Researcher: The target is a SUKH superfamily protein from Armatimonas rosea, possibly one domain of it: MRYYEFGHDGGGNPICFDANDNCKIVWLDHEESFRSVWVNDHITEFAACLAALQDAFDGFEAAVGDTDALWDEGFEPERYEQLTAAFARIDEKTLTQGFWPYILDDFRPR

The starting design is a 78-residue minibinder: LNLEAEQVLKIKKDVIDEMKEKGIDVDDPEVAEKLRKKYVKEYKKDNPGADKIEKILEILFKFQGFFFELSVREIVLD

A model of the two together, with the target as the first chain:
């Protein structure tokens, strides 16, 4: 299996193009022998998902003014719904499969 | 690798290589962004119509933080 890392998640887990599967975007779990987890089908959708997440962070900060609340309480329900709707428009699989559900769950309203 | 992947990897490698040659911390987002603009501009001289890759790279370099950090390497697993 051959992967080309173009980023990582800050915890030592590479985010790569999967050269054996049409350059799909994958996350490699370094604690599980670089087990591959699907992220997106193409770099364009990955960039779009990152941009949607950035927009949600920016909107939260502008409205709330306290980013610590994001880590404690998650996004406001309406903002979270808008974020998941954006992911569904990019590729609805990202809401139920692979990498993104775990990321999005960290920000679910509490 | 498809064309978009090769373009992303090339530009990121050029940026990281210059930062390393100059002894600049590869975690410096302001320098990385400046070099991204430089290398994308140079790339577009030989590749007219590369607007899509420019936008993709702009997003990738801008969203440097706790969920995505810039890097490049090849990983081969048996």
């Amino acid at each position: 299996m051959r992967y080309y890392e173009f980023g990582h998640d800050g915890g030592g887990n590479p985010i790569c193009f999967d050269a054996n599967d049409n350059c799909k975007i994958v996350w490699l779990d370094h604690e599980e022998s670089f087990r591959s987890v699907w992220v997106n089908d193409h770099i364009t959708e990955f960039a779009a998902c990152l941009a949607a997440l950035q927009d949600a962070f920016d909107g939260f900060e502008a409205a709330v003014g306290d980013t610590d609340a994001l880590w404690d309480e998650g996004f406001e329900p309406e903002r979270y719904e808008q974020l998941t709707a954006a992911f569904a428009r990019i590729d609805e699989k990202t809401l139920t499969q692979g990498f993104w559900p775990y990321i999005l769950d960290d920000f679910r309203p509490r | 690798l498809n064309l978009e992947a090769e373009q992303v990897l090339k530009i990121k490698k050029d940026v990281i290589d210059e930062m390393k040659e100059k002894g600049i911390d590869v975690d410096d987002p302001e320098v990385a962004e400046k070099l991204r603009k430089k290398y994308v501009k140079e790339y577009k001289k030989d590749n007219p119509g590369a607007d899509k890759i420019e936008k993709i790279l702009e997003i990738l370099f801008k969203f440097q933080g706790f969920f995505f950090e810039l890097s490049v390497r090849e990983i081969v697993l048996d």

How does it sit?

Modeller: Its first and third helices cover a hydrophobic surface that includes target Phe6, Phe17, Phe46 and Leu50. A loop carrying binder Phe66, Phe67 and Phe68 leads into a strand whose backbone pairs with target His8, Glu5, Tyr3 and Met1. These structures and all the binding outcomes are predictions, with no measurements behind them.

Researcher: What does A5I+D17N+E69K do to the binder?

Modeller: Ala5 touches target Phe17 and Cys23, Asp17 has no steady partner, and Glu69 lies against target His8. The variant is expected to hurt. The replacements keep those contacts, but binder Asn2, Val8 and Lys52 lose theirs, perhaps because the bulkier isoleucine shifts the helices.

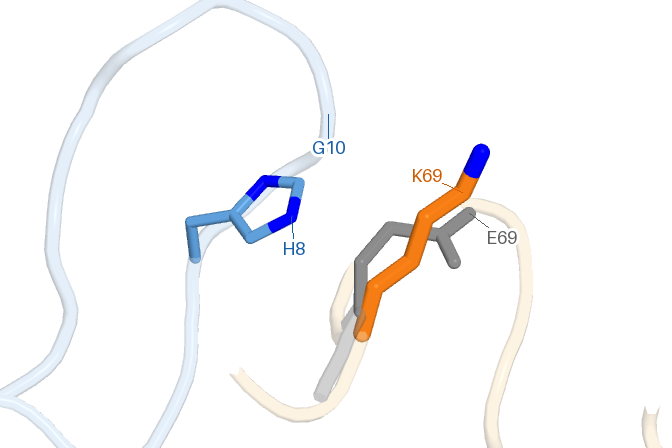
E69K beside target His8 and Gly10, with the old side chain gray, the new one orange and target residues blue. Throughout, dashed lines are the polar contacts of just the one model drawn; the text counts only contacts that most of the models share.

Researcher: And E4N+F68E+L70A?

Modeller: Phe68 nestles among target Phe6, Gly7, Ile15, Phe46 and Leu50, while Glu4 and Leu70 only graze the target. This is expected to hurt. Glu68 hydrogen-bonds to target His8 instead, and binder Glu69 loses its backbone bond there. A charge probably suits that hydrophobic pocket poorly.

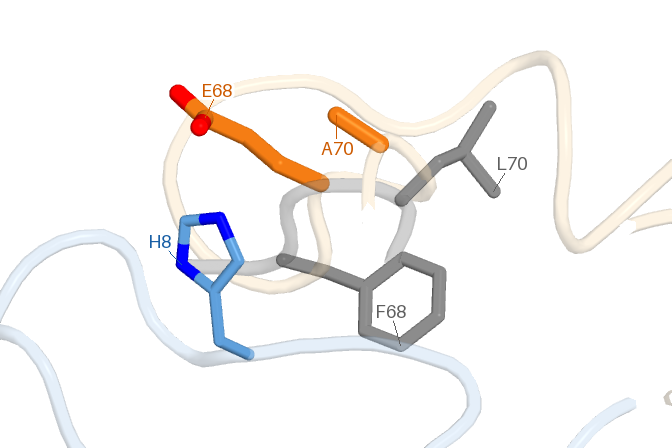
F68E and L70A near target His8, with the old binder laid onto the new pose.

Researcher: What about L1D+L9I+E69G?

Modeller: Leu1 touches target Tyr4 and Cys23; Leu9, target Tyr4, Phe6 and Phe17; Glu69, target His8. Together the mutations are expected to hurt. Ile9 keeps its partners and Gly69 its backbone bond, but Asp1 leaves its patch and Phe68 loses target Leu50. Reduced hydrophobic cover may be responsible.

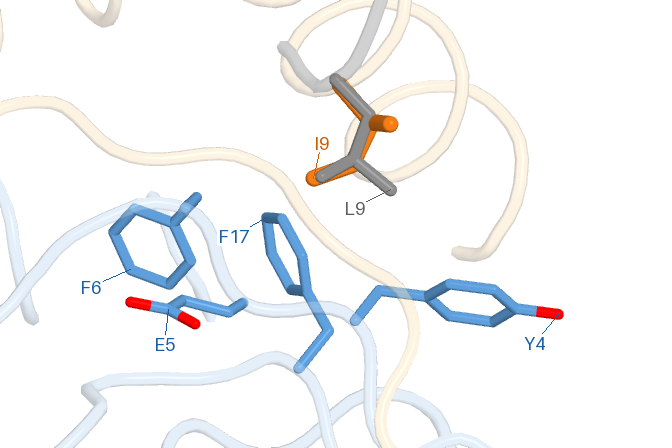
L9I with target Tyr4, Glu5, Phe6 and Phe17.

Researcher: How does A5G+E69D+I75M+L77N fare?

Modeller: Ala5 and Glu69 sit as described. Ile75 meets target Pro14 and Leu28, Leu77 meets target Tyr3 and Phe34, and both make backbone bonds. The set is expected to hurt badly. No reliable pose emerges, so a weakened helix or lost hydrophobic anchoring is only a guess.

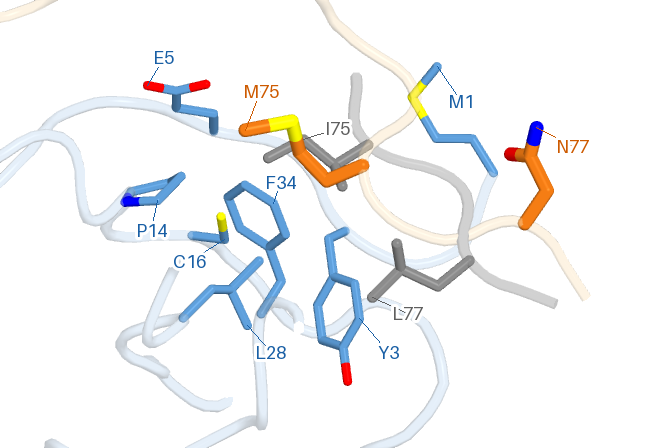
I75M and L77N with target residues including Tyr3, Pro14, Leu28 and Phe34.

Researcher: And L9V+L70I+L77F?

Modeller: Leu9 and Leu77 rest on their aromatic patches, and Leu70 brushes target Phe6 and Gly7. These swaps are expected to hurt greatly. The binder cannot be placed with confidence. All remain hydrophobic, which suggests that shape matters too.

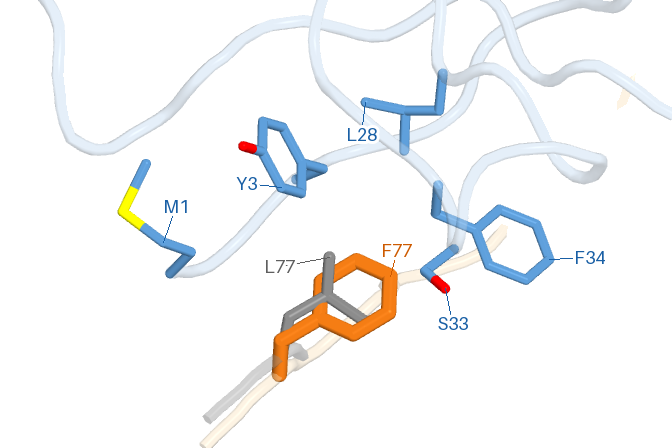
L77F with target Met1, Tyr3, Leu28, Ser33 and Phe34.

Researcher: What happens with K12M+F66K+E69G?

Modeller: Lys12 touches target Phe6 and bonds to its backbone, Phe66 contacts target Phe57 and Trp71, and Glu69 meets target His8. This variant is expected to help greatly and becomes the incumbent. Met12 lies against target Phe6, Lys66 just reaches target Gln54, Gly69 keeps the backbone bond, and Ile75 gains target Phe34. Methionine may spare the cost of burying a charge, though no mutation is isolated.

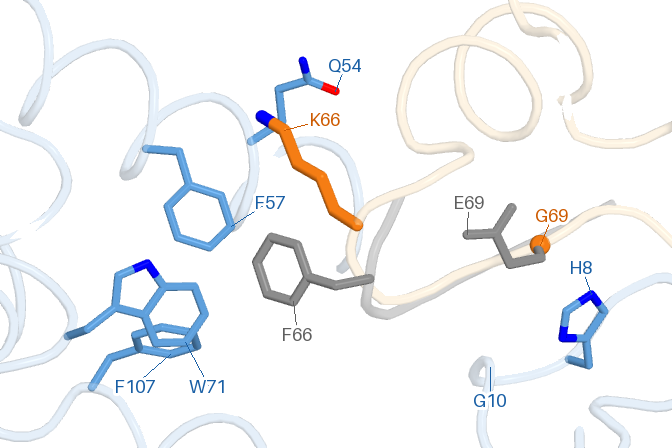
E69G and F66K with target residues including His8, Gln54, Phe57 and Trp71.

Researcher: On that design, what about V8S+V72Y+R73H?

Modeller: Val8 touches target Phe17, and Val72 skims target Glu5, with which Arg73 forms a salt bridge and a backbone bond. The change is expected to hurt severely. His73 trades the bridge for a hydrogen bond, and binder Leu9 and Met12 lose target Phe6. Both lost charge pairing and looser helix packing could contribute.

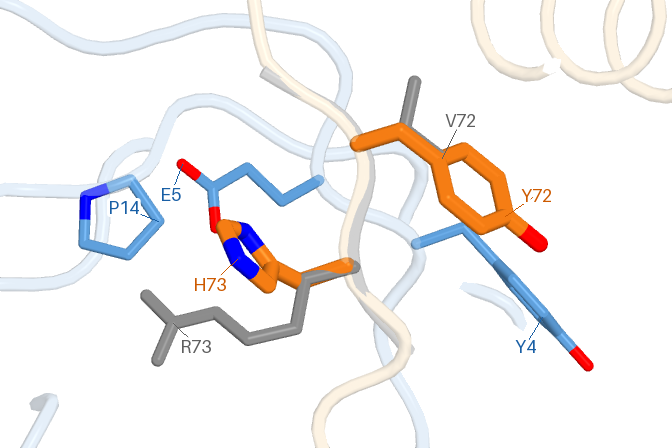
R73H and V72Y with target Tyr4, Glu5 and Pro14.

Researcher: And E6K+V8I+V31A+F67L?

Modeller: Binder Glu6 and Val31 lack steady contacts, Val8 meets target Phe17, and Phe67 touches target Leu53, Phe57, Trp71 and Phe107. The combination is expected to help, and all of it carries forward. Ile8 adds target Ile43, Leu67 retains target Trp71 and Phe107, and Lys66 gains target Phe57. Isoleucine plausibly fills its space better, but the credit cannot be divided.

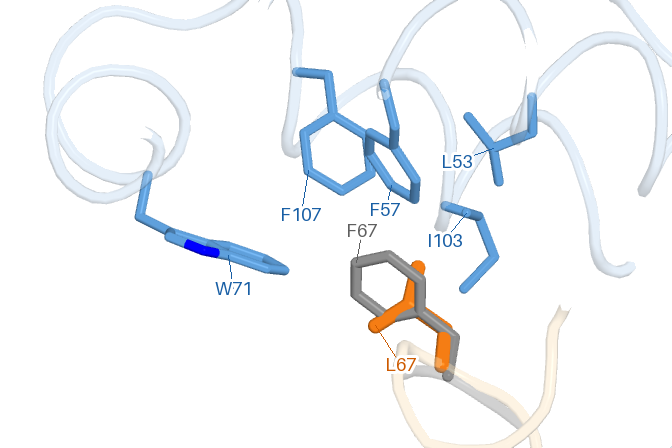
F67L with target Leu53, Phe57, Trp71, Ile103 and Phe107.

Researcher: What does K52L+L67F+G69S+V76E do?

Modeller: Lys52 hydrogen-bonds to target Thr44, Leu67 touches target Trp71 and Phe107, Gly69 pairs with target His8, and Val76 meets target Arg2. It is expected to hurt. Glu76 gains a salt bridge to that arginine, but Leu52 lacks the hydrogen bond, Phe67 adds no partner, and Lys66 loses target Phe57. Those losses may outweigh the bridge.

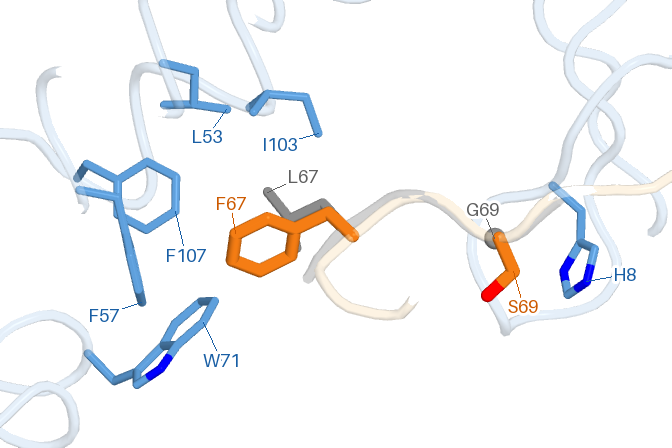
L67F and G69S with target residues including His8, Trp71 and Phe107.

Researcher: How about L60F+K62E+L70Q?

Modeller: Leu60 sits against target Phe6 and Phe46. Lys62 lightly touches target Gln54 and Asp58, and Leu70 skims the target strand. This one is expected to hurt a great deal. There is no dependable pose to explain why, though phenylalanine might crowd the interface and glutamate might repel target Asp58.

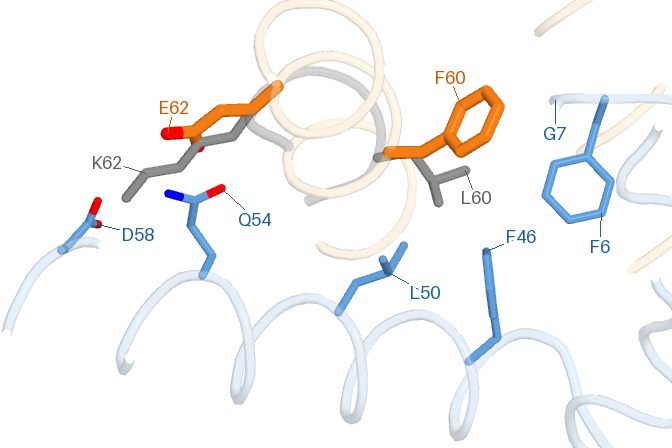
L60F and K62E with target residues including Phe6, Phe46, Gln54 and Asp58.

Researcher: And K66S+S71Q+R73K?

Modeller: Lys66 engages target Gln54, Phe57 and Asp58. Ser71 hydrogen-bonds to target Glu5 and Gly7, and Arg73 bridges to that glutamate. Little change is expected, so the incumbent stays. Ser66 and Lys73 make no salt bridges, while Gln71 pairs with the backbone of target Phe6 and Gly7, which may compensate.

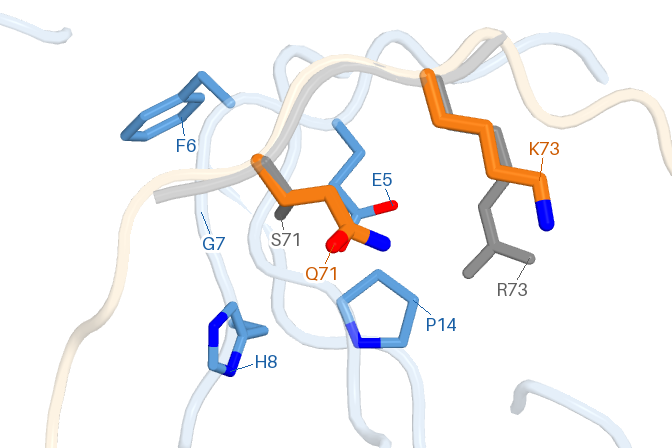
S71Q and R73K with target Glu5, Phe6, Gly7, His8 and Pro14.

Researcher: What of A5R+F68Y+E74Q?

Modeller: Ala5 faces target Phe17, Phe68 occupies its pocket, and Glu74 touches target Tyr4 and forms a salt bridge with target Arg2. The mutations are expected to hurt badly, leaving the pose uncertain. Crowding by arginine, a buried tyrosine hydroxyl and the lost negative charge are all possible causes.

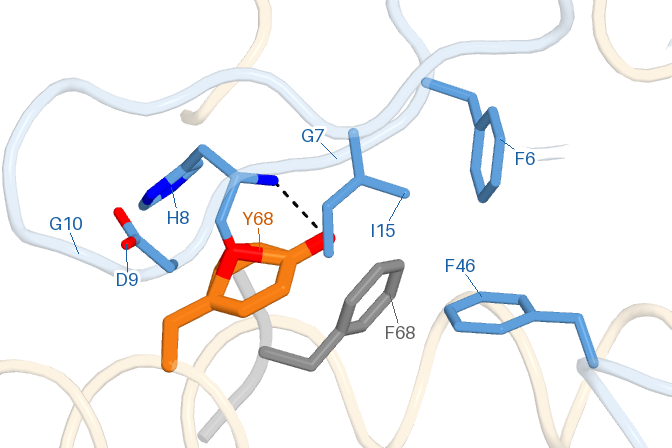
F68Y with target residues including Phe6, Gly7, Ile15 and Phe46.

Researcher: And L1A+E4K+L67W+L77F?

Modeller: Leu1 covers target Tyr4, Phe17 and Cys23, Glu4 hydrogen-bonds to target His42, and Leu67 and Leu77 meet their aromatic partners. The variant is expected to hurt greatly. Trp67 and Phe77 touch more of the target, but Ala1 nearly lets go, and binder Lys4 and Lys52 lack the earlier hydrogen bonds. Larger rings apparently do not offset the losses elsewhere.

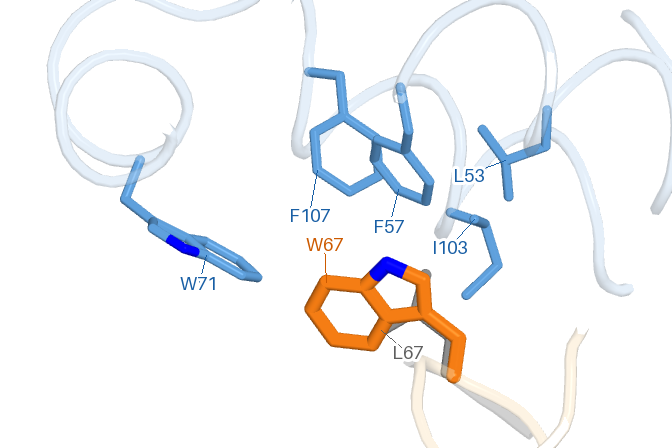
L67W with target Leu53, Phe57, Trp71, Ile103 and Phe107.

Researcher: How does K52T+R73V+I75Y compare?

Modeller: Lys52 bonds to target Thr44, Arg73 bridges to target Glu5, and Ile75 fits against target Pro14, Leu28 and Phe34. Replacing them is expected to hurt severely. Thr52 hardly reaches its partner, Tyr75 turns from target Leu28 and Phe34 toward Glu5, and binder positions 73 and 74 lose their salt bridges. The strand is probably less well anchored.

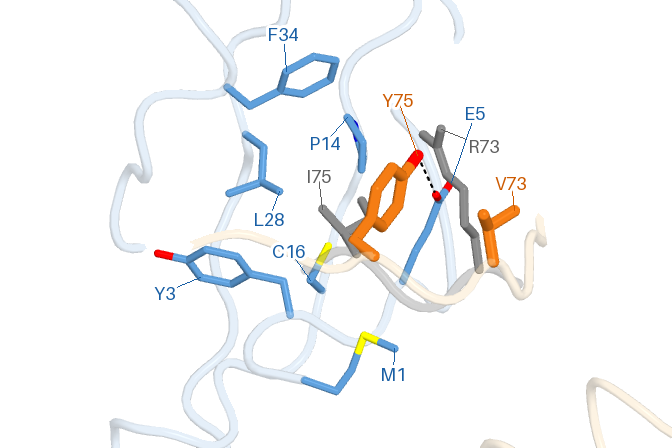
I75Y and R73V with target residues including Glu5, Pro14, Leu28 and Phe34.

Researcher: What about L1R+G69F+R73H?

Modeller: Leu1 covers its hydrophobic patch, Gly69 pairs with target His8, and Arg73 with target Glu5. This is expected to hurt. Arg1 moves to target Asn22, Asp41 and His42, and His73 lacks the salt bridge. Phe69 spreads over target His8, Asp9 and Gly10, seemingly without making up the difference.

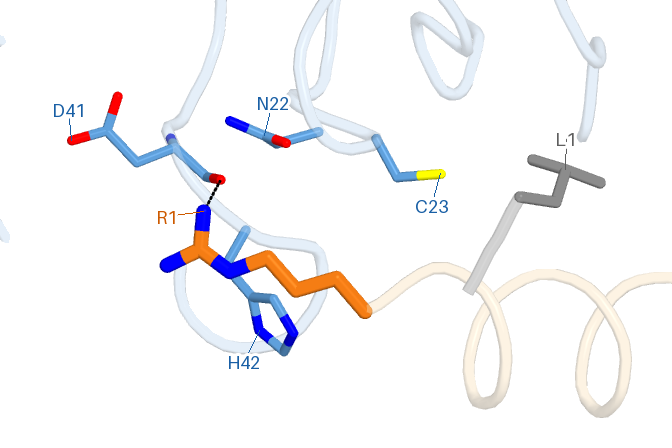
L1R near target Asn22, Cys23, Asp41 and His42, with the old binder laid onto the new pose.

Researcher: And L1V+N2E+M12N?

Modeller: Leu1 sits as before, Asn2 touches target Cys23, and Met12 rests on target Phe6. The set is expected to hurt a great deal. Val1 loses target Phe17, Glu2 adds a hydrogen bond to target His42, and Asn12 bonds to the backbone of target Phe6 without packing against it. The original Lys12 also made that bond, suggesting that nonpolar contact is worth more here.

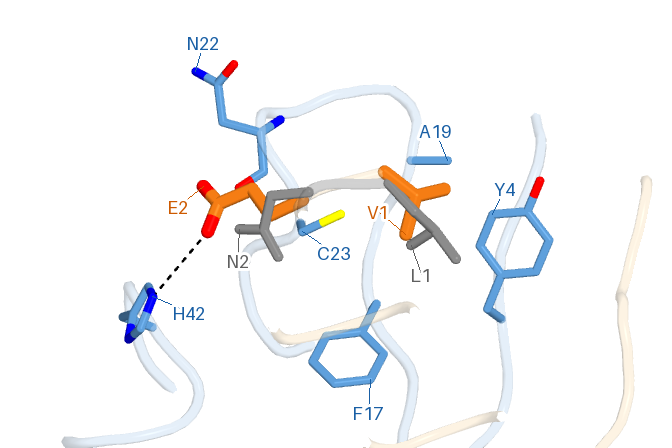
L1V and N2E with target residues including Tyr4, Phe17, Cys23 and His42.

Researcher: What does L1M+P29K+G49D do?

Modeller: Leu1 touches target Tyr4, Phe17 and Cys23, while binder Pro29 and Gly49 have no steady partners. The variant is expected to help and becomes the incumbent. Binder Met1 keeps target Tyr4 and Cys23, and Leu67 takes over from Lys66 against target Phe57. The contacts do not explain the gain; replacing a helical proline might steady the binder's own fold.

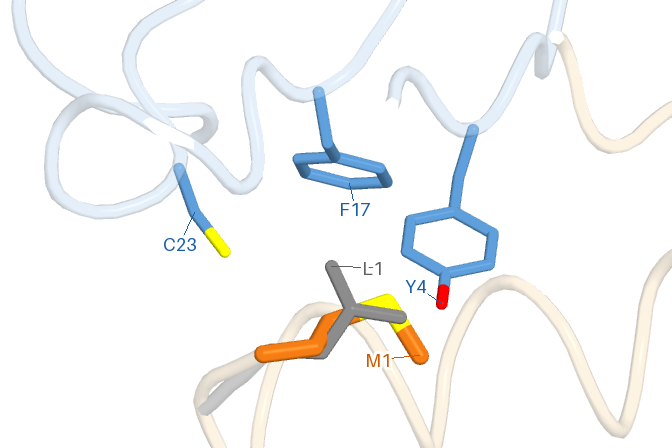
L1M with target Tyr4, Phe17 and Cys23.

Researcher: Which design comes out best overall?

Modeller: That incumbent, carrying L1M+E6K+V8I+K12M+P29K+V31A+G49D+F66K+F67L+E69G. Together these are expected to help greatly relative to the start, and the interface is confidently predicted. Its sequence is: MNLEAKQILKIMKDVIDEMKEKGIDVDDKEAAEKLRKKYVKEYKKDNPDADKIEKILEILFKFQGKLFGLSVREIVLD

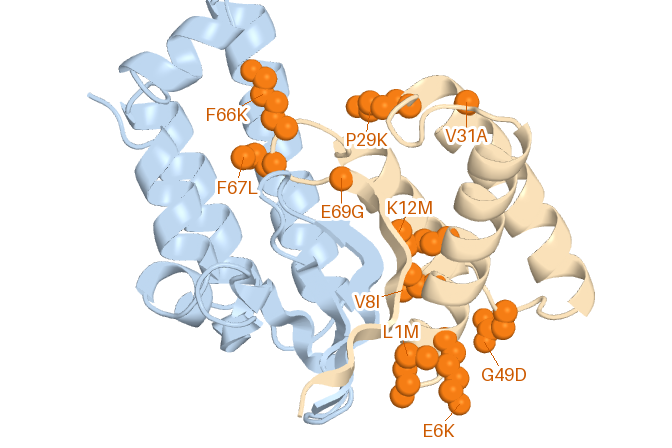
The final complex, with the target pale blue, the binder pale orange and side chains that differ from the start as orange spheres.

Researcher: What does this target want from a binder?

Modeller: The mutations came in groups, so preferences at single positions are inferences. The predictions favor nonpolar cover for target Tyr4, Phe6, Phe17 and Cys23, supplied by methionine or leucine at binder position 1, a small Ala5, and Ile8, Leu9 and Met12. Binder Ile56, Ile59, Leu60 and Phe63 extend that surface along the target's helix, with Lys52 bonding to target Thr44. In the binder's loop, they favor leucine at 67 and phenylalanine at 68, while position 66 need not be aromatic.

Along the strand, they favor backbone pairing through binder Gly69, Ser71, Arg73, Ile75 and Leu77, with aliphatic side chains at 75 and 77 against target Tyr3, Pro14 and Phe34. A positive residue at binder 73 and a negative one at 74 complement target Glu5 and Arg2.

They disfavor designs with short or charged residues at binder position 1, polar ones at 8 or 12, a charge or hydroxyl at 68, or aromatic rings at 60, 75 or 77. Extra contacts alone do not reliably improve predicted binding.